The target, the uncharacterized acyl-CoA thioester hydrolase BU274 from Buchnera aphidicola: MSEKNKLPKGIIVLKTLSMPENINANGDIFGGWIMSQMDLGGAILAKEISGGKVATVRVDSINFLKSVSVGDIVNCYANCIKIGKSSIKINVEIWIKKIYSKPLGQYYCAAEAIFIYVAINKTGQPRELLPMSII

The starting binder, a 120-residue nanobody: QVQLVESGGGLVQAGGSLRLSCAASGFIFSIKAMNWFRRAPGKEREFVAAIIRNVDLAFYTDSVQGRFTISRDHAKNTVSLQMNSLRPEDTAVYYCAATVVVEDDALSYWGQGTRVTVSA

Predicted starting complex, target first:
Amino acid sequence: MSEKNKLPKGIIVLKTLSMPENINANGDIFGGWIMSQMDLGGAILAKEISGGKVATVRVDSINFLKSVSVGDIVNCYANCIKIGKSSIKINVEIWIKKIYSKPLGQYYCAAEAIFIYVAINKTGQPRELLPMSII
Amino acid sequence: QVQLVESGGGLVQAGGSLRLSCAASGFIFSIKAMNWFRRAPGKEREFVAAIIRNVDLAFYTDSVQGRFTISRDHAKNTVSLQMNSLRPEDTAVYYCAATVVVEDDALSYWGQGTRVTVSA
């Protein structure tokens, strides 16, 4: 499938730069750091949906599609797939715009994942997301 | 602290369209989401649509997906439900509801409802 037709899904929740302190032994940006950005970005959207606190409860899968070089723009996109009673399922994508590493100007998806968050109350218990039915 | 008033209900033929509105007043800056629910005769109240205030992200129940559009008027404190391709099974009292989160607890405010009747 051609990468030319792929577009980011959802909204930008986080934009940052890939920095040298996060490289791995191979000279690429560490996958763990990418994962942290995905969780942070997904949580931002989940908090907007919850209107309050959330907790990360599960990651169904993470696919690292392409390496990330130092000095490039890291765009985190989040798209809400489903909400349950207290749960929020978020598709998270990391998109890289090459502003430093070559070839300059390239824009591509480096990682994608599904994160599951739960809305929680002040005591850390699951909280309902939508108004309860009047019965 | 939050008052909701629905309007726009009425009688419409199947295949027709109707636009519901919900005006919010009071402490409206605490509202995190606006919702539409409906109650058909002899049935339980069911979720129809919601819009998350800060991101304008909308959710719909499966039976209305593609036919109904929830939207927020950026200049007013109103939320609307555009209902297209109406069917007799859409006949119900439609309720506007506001979700307010205070100290991480959710509170719900409800309007009195507006009646929608879809004739065959």

The site had two main parts. One was the end of a target helix and the loop after it, from Glu48 to Lys53, with the strand residues Cys80 and Ile83 nearby. The other was the target's long C-terminal loop, where the charged Lys122, Arg127 and Glu128 led into a nonpolar stretch of Leu129, Leu130 and Pro131.

The nanobody reached the helix end with its CDR1 and CDR2 loops, while CDR3 touched both parts and framework residues lay against the target's tail. Residues are numbered sequentially along each chain, without an antibody numbering scheme. Every structure and binding outcome described here was computed, and none was measured.

## Round 1: positions 57, 59 and 106

The first round changed the binder's leucine 57 to methionine, phenylalanine 59 to valine and alanine 106 to glutamine. The result was predicted to bind far more weakly than the starting design, which remained the baseline, the best design so far.

Leu57 and Phe59 had together covered the target's Ile49, Cys80 and Ile83, while Ala106 only grazed its Arg127 and Glu128. The variant could not be placed reliably on the target. Shrinking Phe59 may have uncovered the nonpolar patch, but the three effects could not be separated.

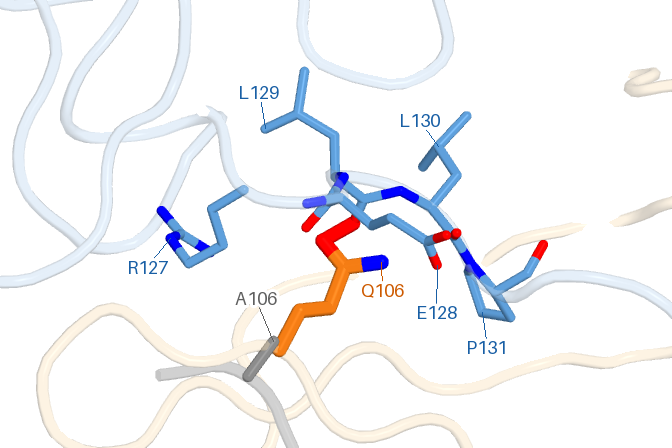
Alanine 106 to glutamine beside target residues Arg127 to Pro131, with the old side chain in gray, the new one in orange and the target in blue. Dashes in these pictures mark polar contacts in a single prediction; the text counts only contacts that most of the models share.

## Round 2: position 32

In CDR1, a single change took lysine 32 to asparagine. It was predicted to boost binding and became part of the baseline.

Lysine had simply rested against the target's Gly51. Asparagine kept that contact and added a hydrogen bond to the backbone of target Ile49. Helix ends often expose backbone carbonyls, and a short amide probably suited this one better than a long, flexible lysine. The gain came even though binder Glu103 lost its salt bridge to target Lys122.

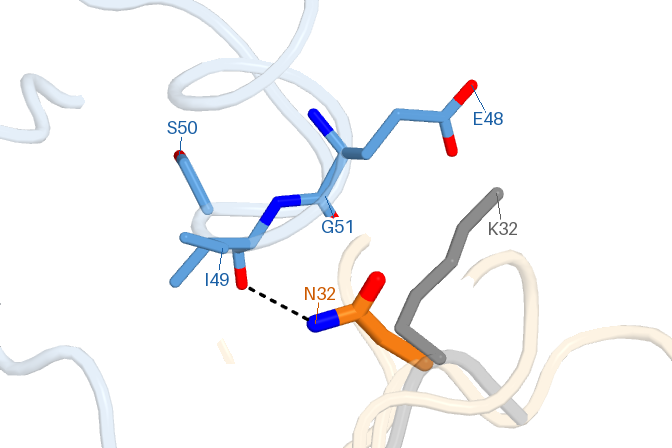
Lysine 32 to asparagine, with target Glu48, Ile49, Ser50 and Gly51.

## Round 3: positions 57, 59 and 101

Next came leucine 57 to tyrosine, phenylalanine 59 to glutamate and valine 101 to serine. The modelled interface deteriorated sharply, and the baseline stood.

All three binder residues had provided packing: Leu57 against the target's Ile49, Phe59 against its Cys80 and Ile83, and Val101 against its Gly51 and Arg127. No trustworthy arrangement emerged for the variant. Each replacement was more polar, and a charge facing the nonpolar strand residues was plausibly costly.

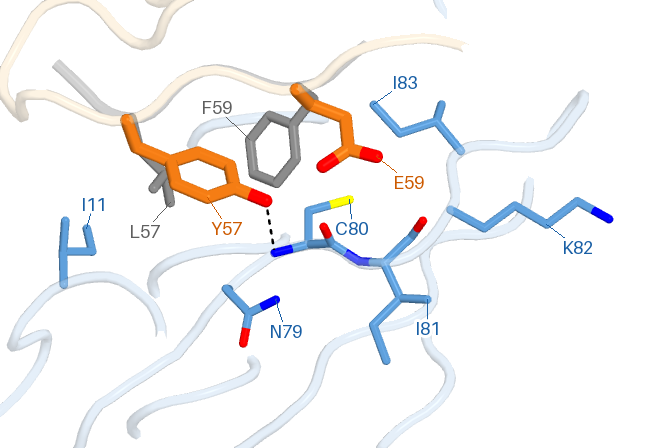
Leucine 57 to tyrosine and phenylalanine 59 to glutamate near target Ile11 and Asn79 to Ile83, with the old binder overlaid on the new pose.

## Round 4: position 106

This round changed alanine 106 to histidine in CDR3. The variant was inferior by the score and was set aside.

Where alanine had hardly reached the target, histidine leaned on target Arg127 and hydrogen bonded to both that residue and the backbone of target Ser50. However, binder Asn32 lost its hold on the target's Ile49 and Gly51. The larger ring may have bought its contacts at the expense of more useful ones.

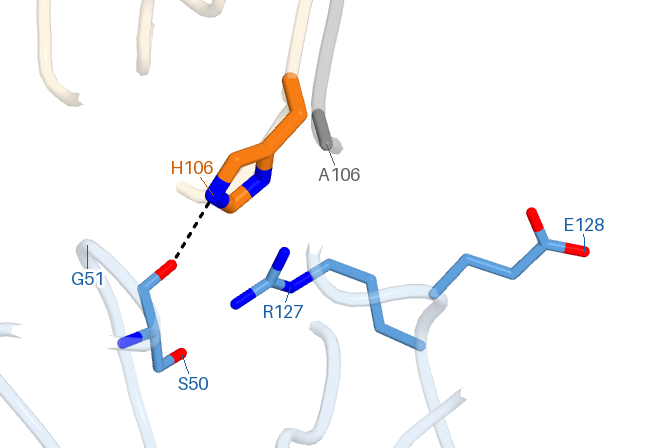
Alanine 106 to histidine among target Ser50, Gly51, Arg127 and Glu128.

## Round 5: positions 50, 54 and 103

The binder took three changes: alanine 50 to lysine, asparagine 54 to arginine and glutamate 103 to glutamine. Together they were predicted to diminish binding greatly, and none was kept.

Asn54 had hydrogen bonded to the target's Glu48, while Ala50 and Glu103 had brushed its Leu130 and Lys122, respectively. The new complex was too uncertain to read contacts from. One possibility was that a long, charged lysine fitted poorly beside the target's leucine.

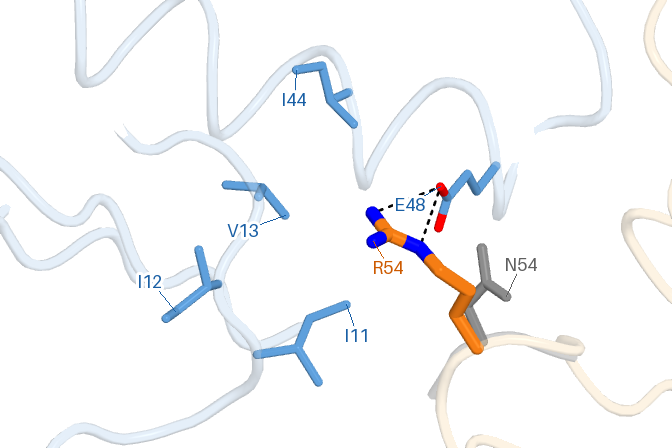
Asparagine 54 to arginine near target Ile11 to Val13, Ile44 and Glu48, with the old binder superimposed on the new pose.

## Round 6: positions 52, 57 and 108

Isoleucine 52 to tyrosine, leucine 57 to arginine and serine 108 to tryptophan were tried together. This design was predicted to bind much more weakly, so the baseline held.

Binder Ile52 and Leu57 had both pressed on target Ile49, and binder Ser108 on target Pro131. Three bulkier side chains may have crowded these contacts, although no dependable binding geometry was found to confirm it.

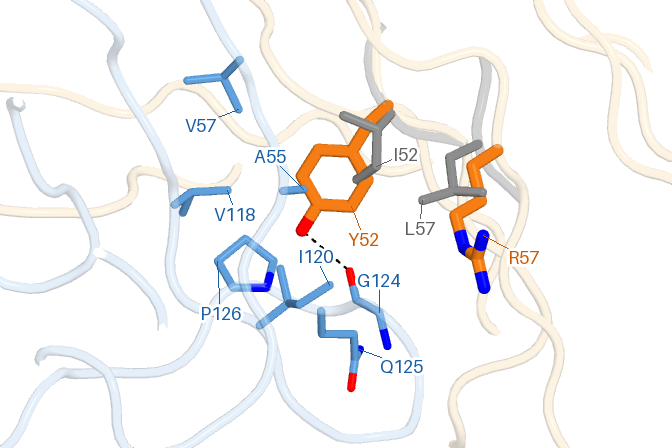
Isoleucine 52 to tyrosine and leucine 57 to arginine near target Ala55, Val57, Val118 and Ile120, with the old binder overlaid on the new pose.

## Round 7: positions 33, 55 and 99

Each CDR received one change: alanine 33 to serine, valine 55 to isoleucine and threonine 99 to tyrosine. The modelled interface improved, and all three entered the baseline.

Thr99 had only skimmed the target's Leu129, Leu130 and Pro131. Tyrosine packed against all three and hydrogen bonded to the backbone of target Glu128, a natural fit for a broad ring with a polar tip. Binder Ile55 touched target Glu48 as valine had, and binder Ser33 just reached target Leu130. Tyrosine changed the contacts most visibly, but its share of the gain was not isolated.

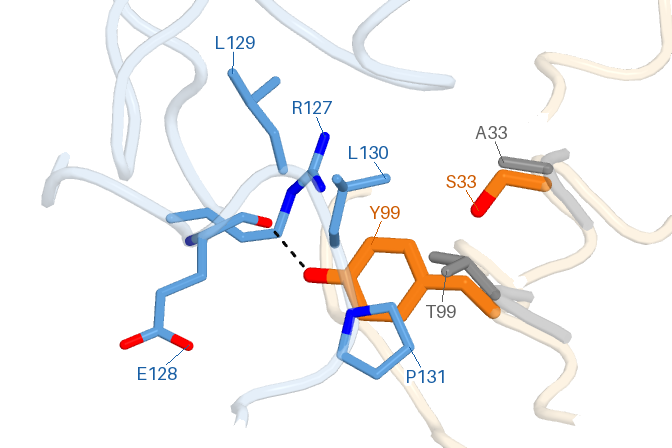
Threonine 99 to tyrosine and alanine 33 to serine, with target residues Arg127 to Pro131.

## Round 8: positions 32, 54 and 99

The changes here were asparagine 32 to tyrosine, asparagine 54 to valine and tyrosine 99 to valine. By the score the variant was far inferior, and it was dropped.

Each original residue had made hydrogen bonds: Asn32 to the target backbone at Ile49 and Gly51, Asn54 to target Glu48, and Tyr99 to the target backbone at Glu128. The variant had no credible placement. Valine side chains cannot form such bonds, which may have contributed.

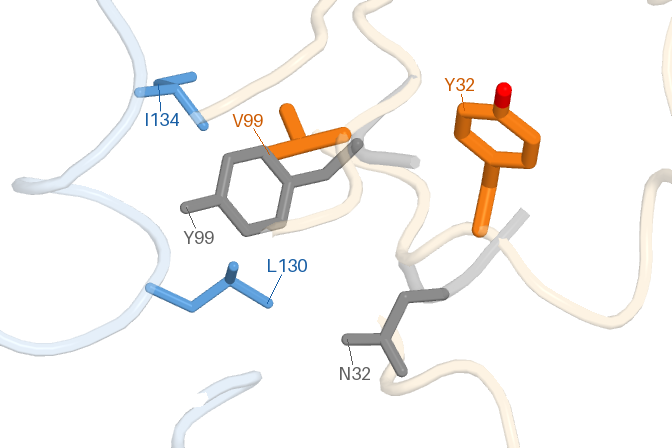
Tyrosine 99 to valine and asparagine 32 to tyrosine near target Leu130 and Ile134, with the old binder superimposed on the new pose.

## Round 9: positions 54, 56 and 103

This round combined asparagine 54 to serine, aspartate 56 to glycine and glutamate 103 to aspartate. The design was predicted to bind more tightly and became the baseline.

The local contacts did not explain why. Binder Ser54 kept the hydrogen bond to target Glu48, position 56 still had no steady contact, and position 103 still only grazed target Lys122. Elsewhere, framework Arg45 gained a hydrogen bond to the backbone of target Ile134. Removing the binder's Asp56 may have eased repulsion from target Glu48 or let CDR2 relax.

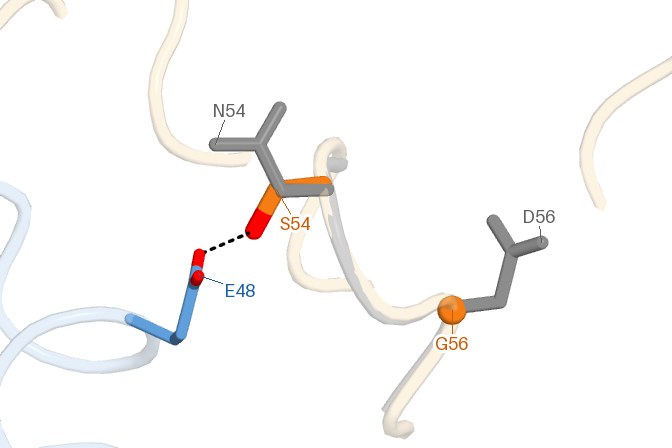
Asparagine 54 to serine and aspartate 56 to glycine, with target Glu48.

## Round 10: positions 53, 99 and 107

Arginine 53 to leucine came with tyrosine 99 to leucine and leucine 107 to lysine. Predicted binding was essentially unchanged, and the baseline was retained.

Binder positions 53 and 107 had no lasting target contact before or after. Leu99 gave up tyrosine's contacts with target Glu128, including the hydrogen bond, but still covered the target's Leu129, Leu130 and Pro131. Unless the other changes compensated, nonpolar coverage seemed to matter more here than that bond.

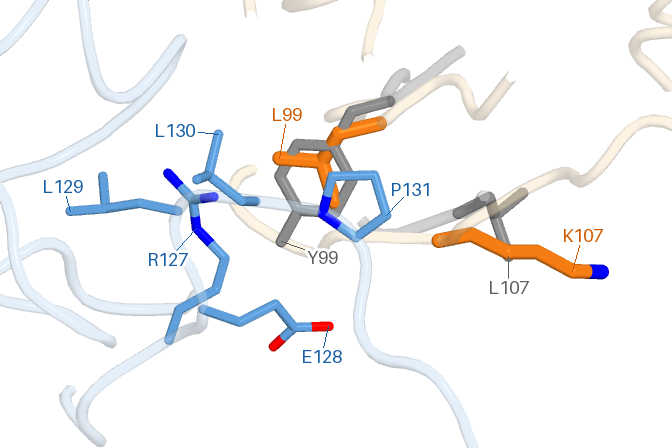
Tyrosine 99 to leucine and leucine 107 to lysine, with target residues Arg127 to Pro131.

## Round 11: positions 32, 52 and 54

The next variant carried asparagine 32 to leucine, isoleucine 52 to leucine and serine 54 to arginine. Its modelled interface deteriorated severely, and it went no further.

Binder Leu32 touched target Gly51 but could not replace asparagine's two hydrogen bonds to the backbone. Binder Leu52 still met target Ile49, and binder Arg54 formed a salt bridge with target Glu48. That new charge pair was not enough, perhaps because leucine left polar groups at the helix end without partners.

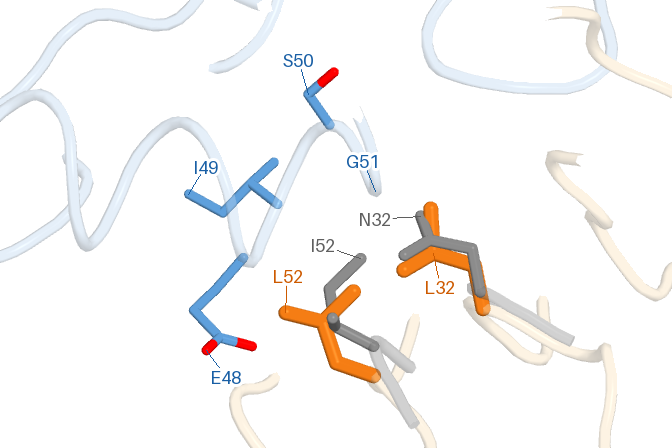
Asparagine 32 to leucine and isoleucine 52 to leucine, with target residues Glu48 to Gly51.

## Round 12: positions 32, 99 and 104

Asparagine 32 to histidine was joined by tyrosine 99 to arginine and aspartate 104 to glycine. The set was predicted to diminish binding steeply, leaving the baseline in place.

His32 and Arg99 each hydrogen bonded to the backbone of three target residues. Yet Arg99 also put a positive charge close to target Arg127. Gly104 kept a backbone hydrogen bond to that arginine but lost aspartate's salt bridge and hydrogen bond to target Lys53, along with its packing there and on target Asn121. Repulsion and the missing aspartate probably outweighed the added bonds.

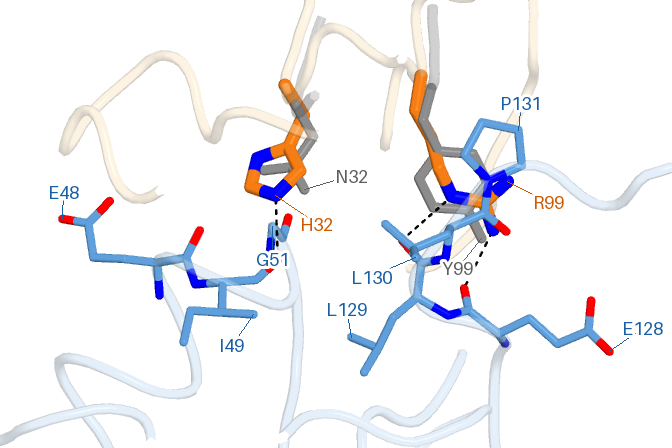
Tyrosine 99 to arginine and asparagine 32 to histidine, with target Glu48, Ile49, Gly51 and Glu128 to Pro131.

## Round 13: positions 32, 54 and 99

Three binder positions returned to their starting residues: asparagine 32 to lysine, serine 54 to asparagine and tyrosine 99 to threonine. The result was predicted to bind far more weakly than the baseline and was discarded.

Lys32 lay against target Gly51 without the hydrogen bonds to the backbone. Asn54 scarcely reached target Glu48, and Thr99 made only glancing contact with the target's Leu129 and Pro131. Both parts of the site lost contacts at once, which likely explained the size of the drop.

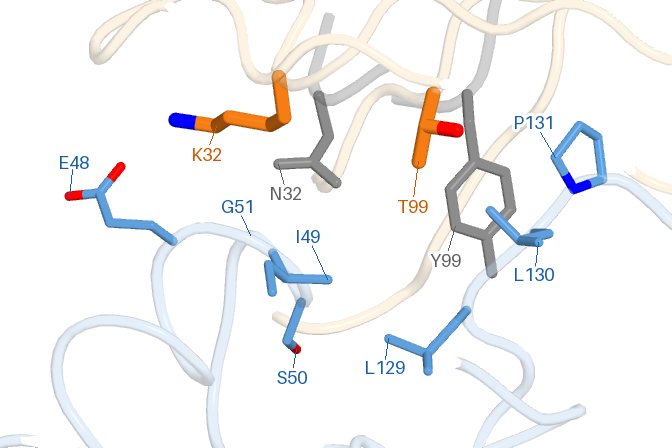
Tyrosine 99 to threonine and asparagine 32 to lysine, with target Glu48 to Gly51 and Leu129 to Pro131.

## Round 14: positions 32, 58 and 99

This round changed asparagine 32 to histidine, alanine 58 to lysine and tyrosine 99 to leucine. The design was inferior by the score, and the baseline stayed.

Binder His32 kept the hydrogen bonds to target Ile49 and Gly51, and position 58 remained out of steady contact. This time Leu99 packed only against target Pro131. That thinner coverage may explain the difference from round 10, though the histidine or lysine could also have been responsible. A new salt bridge from binder Asp103 to target Lys122 did not make up the loss.

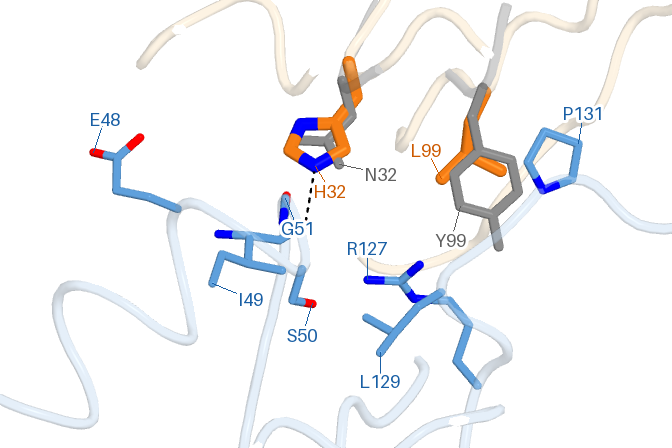
Tyrosine 99 to leucine and asparagine 32 to histidine, with target Glu48 to Gly51, Arg127, Leu129 and Pro131.

## What the target wants

The best design came from round 9 and was predicted to bind far more tightly than the start. It carried Asn32 from round 2, Ser33, Ile55 and Tyr99 from round 7, and Ser54, Gly56 and Asp103 from round 9.

Its sequence: QVQLVESGGGLVQAGGSLRLSCAASGFIFSINSMNWFRRAPGKEREFVAAIIRSIGLAFYTDSVQGRFTISRDHAKNTVSLQMNSLRPEDTAVYYCAAYVVVDDDALSYWGQGTRVTVSA

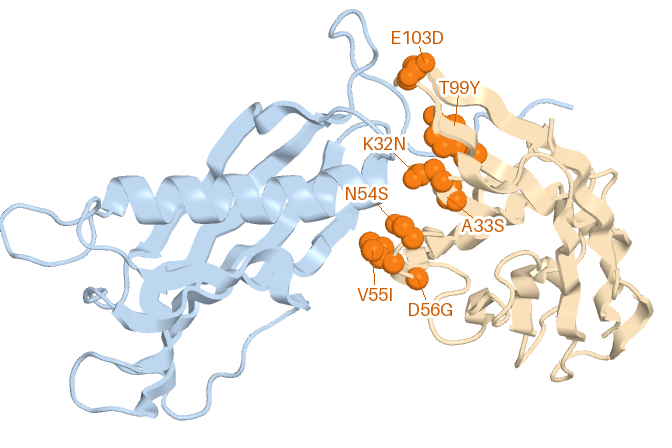
The whole final complex, with the target in pale blue, the binder in pale orange and side chains that differ from the start as orange spheres.

At the target's helix end, the predictions favored compact polar side chains. Binder Asn32, the only improvement tested alone, bonded to the backbone of target Ile49 and Gly51, while binder Ser54 bonded to target Glu48. Beside them, the binder's nonpolar Ile52, Leu57 and Phe59 covered the target's Ile49, Cys80 and Ile83.

Along the tail, the predictions favored a large, uncharged residue at binder position 99 that spanned target Leu129 to Pro131. Tyrosine did this, as did leucine in one setting, with support from the framework aromatics Phe37, Phe47 and Trp110. The binder's acidic Asp104 and Asp105 paired with the target's Lys53 and Lys122, respectively.

The predictions disfavored histidine at binder position 106. They also went against combinations that put charges on the nonpolar patches, brought a positive charge close to target Arg127, or removed the binder's Asn32 or Asp104, though individual blame remained uncertain. Extra hydrogen bonds and salt bridges were no guarantee of a better modelled interface when established contacts were lost along the way.